# Fitting a nanobody to a phage head-tail joining protein

How does a binder cover a surface where greasy side chains lie among positive charges and polar backbone groups? Burying the former is generally favorable, while the latter need new partners when they lose their water. That is the problem posed by a site on the phage head-tail joining protein from Pseudovibrio.

Target sequence: MRAGWLRNKVQVEREMQTPDGAGGVSVEWQIIAAIRGELRMSKGKEVVSSGQIEASAMGTVSLRYSTVTASITEADRVVVDGIPMNIRSVRDPEGRKRRIELIVERGVAQ

Starting nanobody (VHH): EVQLVESGGGLVQAGGFLRLSCELRGSTLGDYAMAWFRQAPGKEREFVAGMNEVPIQASFVKGRFTISRDNAKSTVYLQMSSLKPEDTAIYFCARGEYDDLIPRAGEFAYWGRGTQVTVSS

Every structure here is computed, and every gain, loss or lack of change in affinity is an estimate rather than a measurement. Residues are numbered sequentially along each chain, not by an antibody scheme. Each trial edits the running best nanobody and is compared with it.

## CDR3 at position 101

Trial 1. What does L101G do to the starting design?

Prediction: L101G is expected to reduce affinity. Neither version can be placed reliably on the target, so contacts cannot explain the difference. The starting design remains the running best.

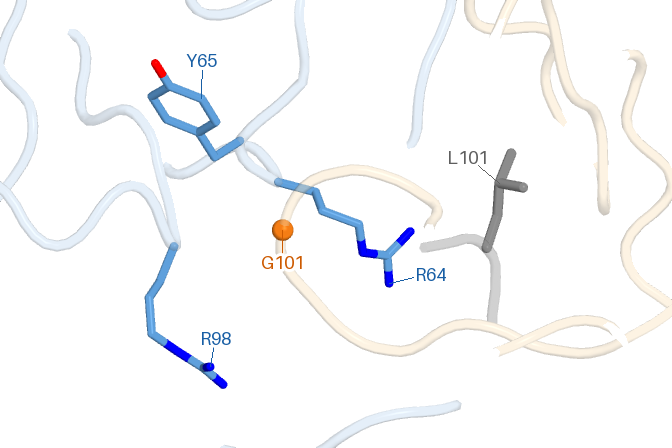
L101G, with the old binder laid onto the new pose, shows the old side chain in gray, the new residue in orange and target R64, Y65 and R98 in blue. Only one of the repeated predictions is pictured each time, with dashes for its possible hydrogen bonds; some don't hold up in repeat predictions, and the text doesn't count them.

## The CDR2 loop

Trial 2. What follows from P55I?

Prediction: P55I is expected to enhance affinity greatly, and it is carried forward. The nanobody now has a credible pose, although its I55 only grazes target I31. So slight a contact hardly explains the gain; removing proline's backbone constraint may let the loop take a more suitable shape.

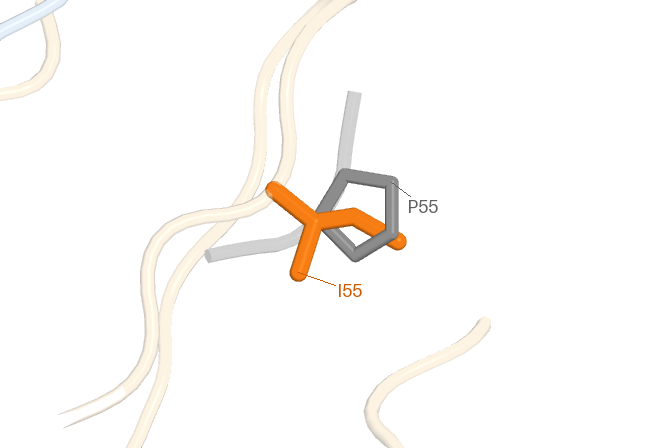
P55I is shown with the old binder laid onto the new pose and no target residue near enough to draw.

Trial 3. How does the neighboring edit I56K fare?

Prediction: A large reduction in affinity is expected, so I56 stays. Binder I56 rests against target I31 and A33, two nonpolar strand residues, whereas the lysine variant has no dependable pose. This patch probably offers little to compensate for burying a charge.

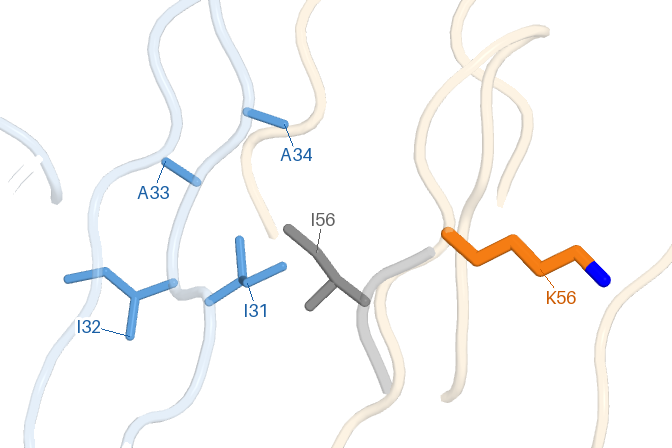
The I56K variant is laid onto the earlier design's pose beside target I31, I32, A33 and A34.

Trial 4. What happens when V54I adds one carbon to the side chain?

Prediction: This edit is expected to reduce affinity. Binder V54 sits against target Q11, I31 and A34, while isoleucine keeps Q11 and A34 but loses I31. The extra bulk may shift how the residue is seated, and valine is retained.

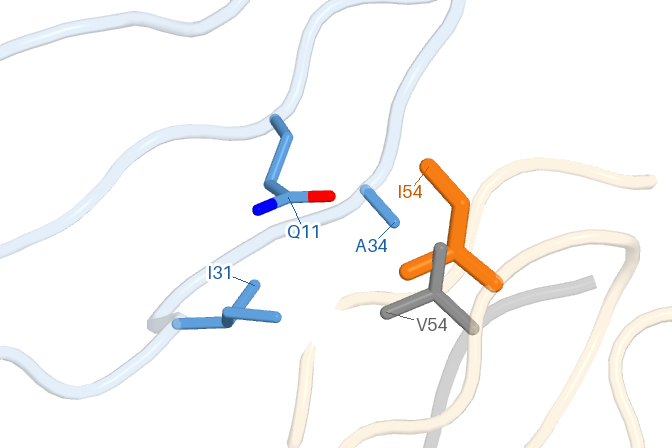
V54I appears with target Q11, I31 and A34.

## CDR3 at positions 102 to 104

Trial 5. What is the effect of I102H?

Prediction: I102H is expected to reduce affinity sharply and is set aside. Binder I102 lies against target I35 in a strand and V68 in a helix; with histidine, the pose becomes uncertain. A flat, polar ring seems a poor substitute for an aliphatic side chain between these hydrophobic partners.

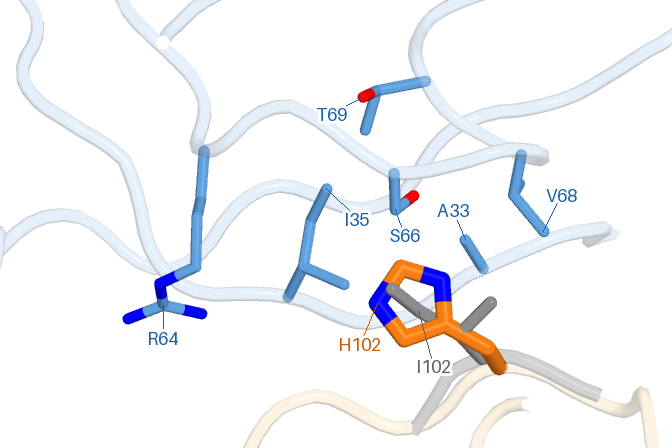
I102H is shown among target A33, I35, R64, S66, V68 and T69.

Trial 6. How does the design respond to R104L?

Prediction: Affinity is expected to be enhanced, and R104L joins P55I in the running best. Binder R104 hydrogen-bonds to target T67 and touches both T67 and V68, while leucine keeps only the V68 contact. Elsewhere, binder D99 gains packing against target R36, and binder V54 loses its packing against target Q11 and A34.

Leucine plausibly suits the nonpolar V68, and shedding a positive charge may help at a site bearing lysine and arginines. The shifts elsewhere could also contribute.

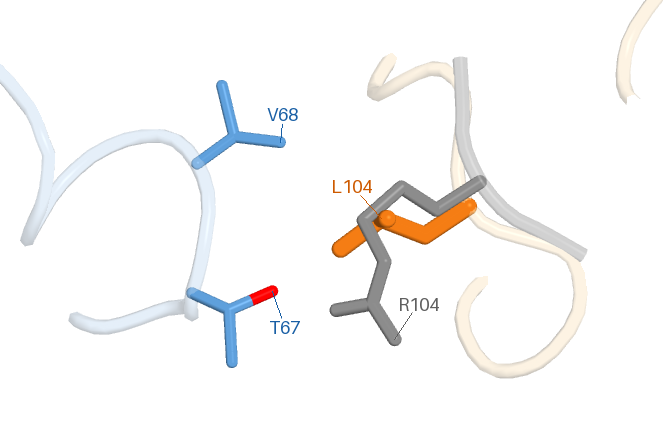
R104L appears beside target T67 and V68.

Trial 7. What comes of P103T?

Prediction: P103T is expected to reduce affinity greatly, so proline stays. Binder P103 only brushes target I32. Threonine packs against that residue and hydrogen-bonds to its backbone through both main chain and side chain. Binder V54 also regains packing with target A34, while binder D99 loses packing with target R36.

The richer local contacts do not explain the outcome. One possibility is that proline holds CDR3 in a useful shape that is worth more than the added bonds.

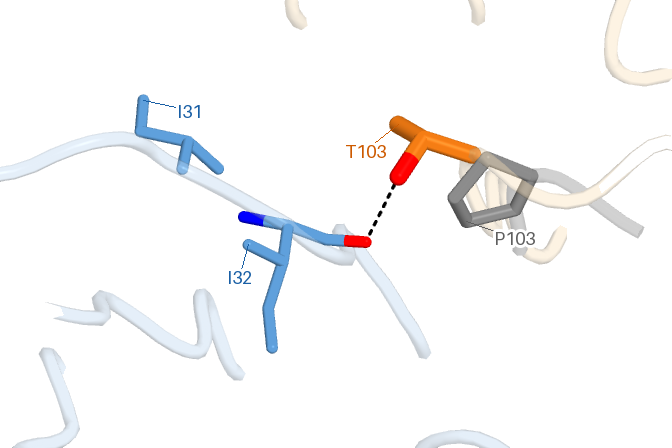
P103T is drawn with target I31 and I32.

Trial 8. What about P103Q at the same position?

Prediction: Here too, a steep reduction in affinity is expected. Proline's light touch on target I32 gives way to a complex that cannot be modelled with confidence. Both replacements fit the idea that binder P103 matters for loop shape, and it is kept.

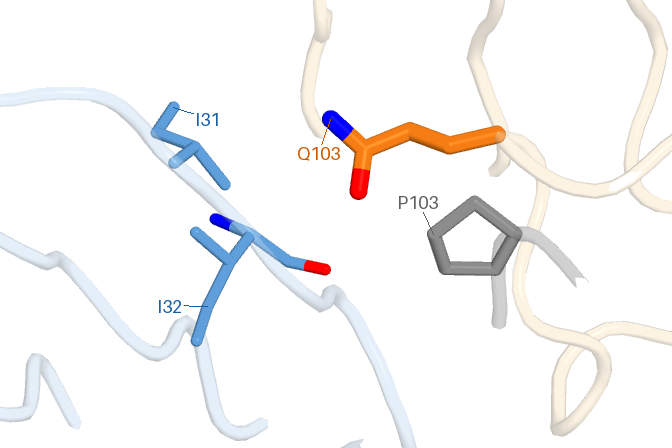
P103Q is drawn with target I31 and I32.

## CDR2 and the target strands

Trial 9. How does the isomer swap I56L turn out?

Prediction: I56L is expected to reduce affinity and is not adopted. In the running best, binder I56 meets target I31, I32 and A33, and leucine meets the same residues. The contacts therefore leave the loss unexplained, though moving the side chain's branch point may worsen the fit.

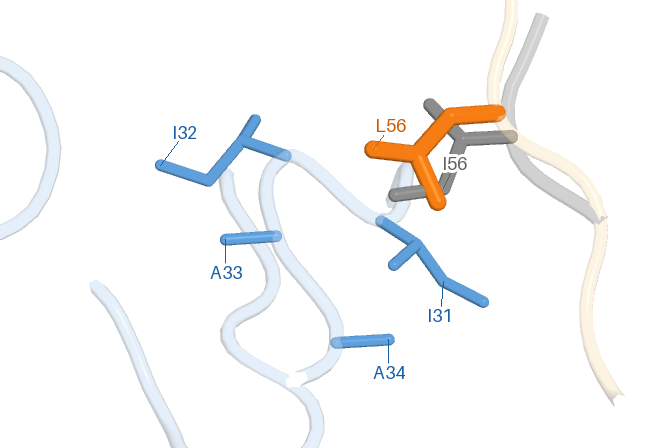
I56L is shown against target I31, I32, A33 and A34.

Trial 10. What does an aromatic ring do here, in I56W?

Prediction: Tryptophan is expected to reduce affinity by a wide margin. Binder I56 covers target I31, I32 and A33, but the variant has no trustworthy placement. The rigid ring is probably too large for the space, so isoleucine remains.

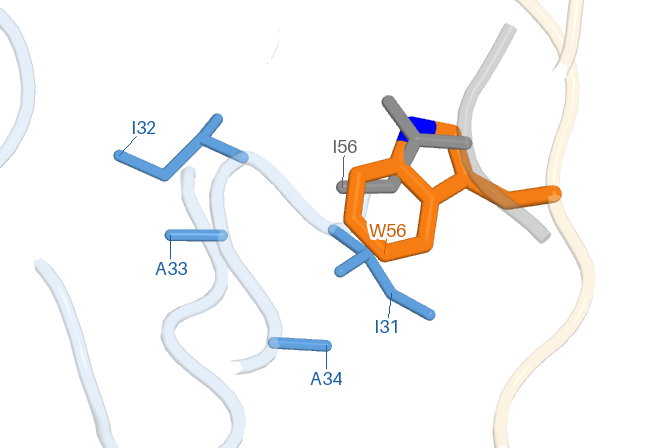
I56W is shown against target I31, I32, A33 and A34.

Trial 11. What results from V54P?

Prediction: The expected result is much reduced affinity, and V54 stays. By now binder V54 only skims target Q11 and A34. Proline settles against Q11, but the adjacent binder E53 loses its packing with target K9. Proline may distort this stretch of loop; together with V54I, this suggests that both size and backbone geometry matter here.

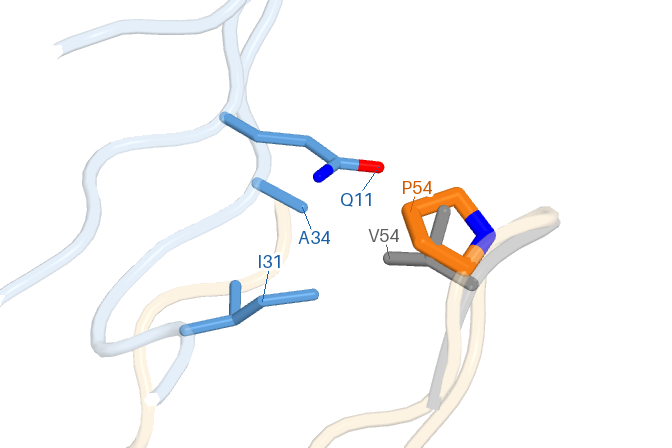
V54P appears with target Q11, I31 and A34.

## The flanks of CDR3

Trial 12. How does Y98S affect the design?

Prediction: Y98S is expected to enhance affinity, and it enters the running best alongside P55I+R104L. Neither tyrosine nor serine makes a consistent contact with the target, so the interface gives no direct explanation. The smaller residue might help CDR3 settle into its bound shape.

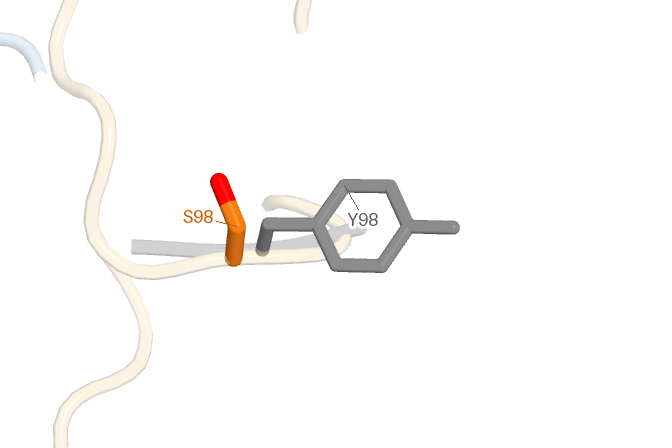
Y98S is shown with no target residue close enough to draw.

Trial 13. What happens when E107D shortens an acidic side chain?

Prediction: Affinity is expected to stay about the same. Either acid forms a salt bridge with target R64, which suggests that the charge pairing tolerates a small change in reach. The running best keeps E107.

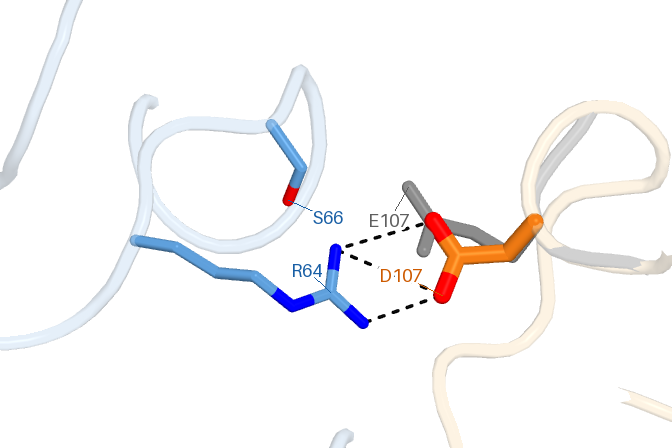
E107D appears beside target R64 and S66.

## CDR2 at position 56

Trial 14. Where does I56M leave the design?

Prediction: I56M is expected to leave affinity essentially unchanged and is not carried forward. Methionine keeps isoleucine's contacts with target I31 and A33 and adds I32, while binder D100 loses packing with target R64. A flexible, uncharged chain may adapt to this patch more readily than leucine, tryptophan or lysine.

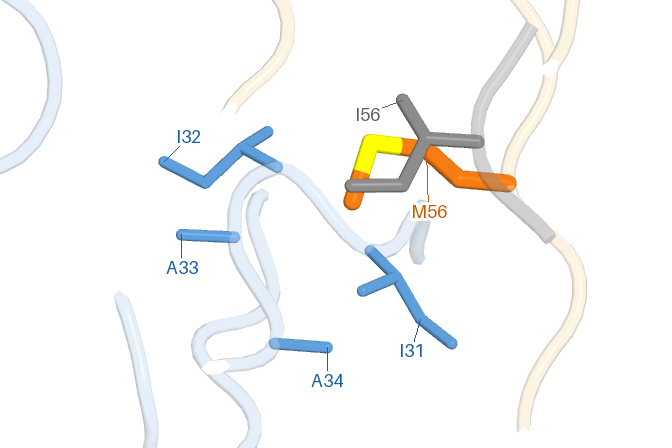
I56M is shown against target I31, I32, A33 and A34.

## CDR3 at position 100

Trial 15. What is the consequence of D100S?

Prediction: D100S is expected to reduce affinity severely, so aspartate is retained. Binder D100 forms a salt bridge with target R64, hydrogen-bonds to the backbone of target R36, and nestles against I35 and R64. The serine variant yields no reliable pose. A short, neutral hydroxyl side chain probably cannot serve both the arginine and the backbone.

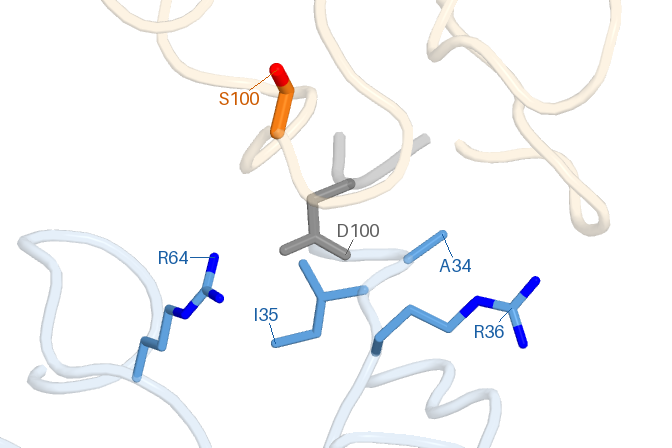
D100S is drawn with target A34, I35, R36 and R64.

Trial 16. How does D100L compare with the running best?

Prediction: Greatly reduced affinity is expected, and D100 again stays. Leucine is branched like aspartate, but its side chain can supply neither the salt bridge to target R64 nor the hydrogen bond to the R36 backbone, and the variant's placement is uncertain. Taken with serine, this points to the carboxylate as the likely requirement.

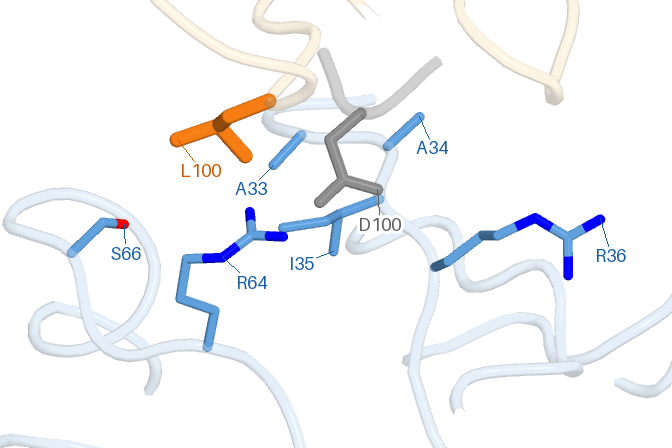
D100L is drawn with target A33, A34, I35, R36, R64 and S66.

## The whole interface

The overall best design is P55I+Y98S+R104L. It has a confidently modelled interface and is predicted to bind far more strongly than the starting nanobody.

Final sequence: EVQLVESGGGLVQAGGFLRLSCELRGSTLGDYAMAWFRQAPGKEREFVAGMNEVIIQASFVKGRFTISRDNAKSTVYLQMSSLKPEDTAIYFCARGESDDLIPLAGEFAYWGRGTQVTVSS

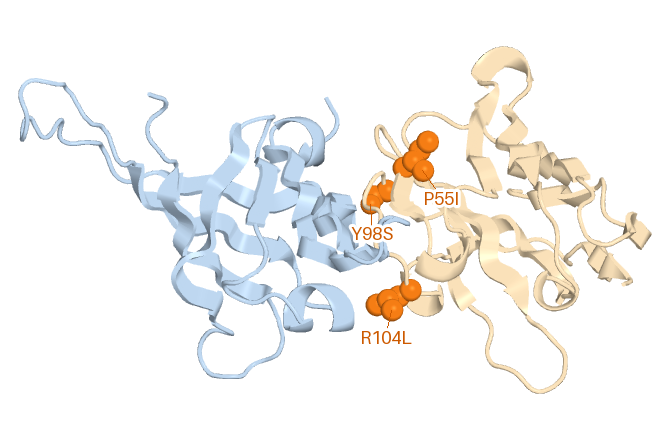
The whole final complex shows the target in pale blue and the binder in pale orange, with side chains that differ from the start as orange spheres.

The predictions favor a binder that meets this site's hydrophobic patches with medium-sized aliphatic side chains. In CDR2, V54 lies on target I31, and I56 on target I31 and A33, with methionine a comparable choice at 56. In CDR3, I102 spans target I35 and V68, and L104 also covers V68.

For the target's positive charges, the predictions favor acids. Binder E53 pairs with target K9, binder D99 with target R36, and binder D100 and E107 with target R64. Aspartate appears especially important at 100, while either acid serves at 107. The backbone of target A34 finds hydrogen-bond partners in binder N52 and the main chain of binder L101. The roles of N52, E53 and D99 rest on modelled contacts alone, since no trial edits them.

Positions with little or no contact matter too: the predictions prefer isoleucine to proline at binder position 55, serine to tyrosine at 98, and proline to threonine or glutamine at 103. They disfavor isoleucine or proline at 54; lysine, tryptophan or even leucine at 56; glycine at 101; histidine at 102; and loss of the carboxylate at 100.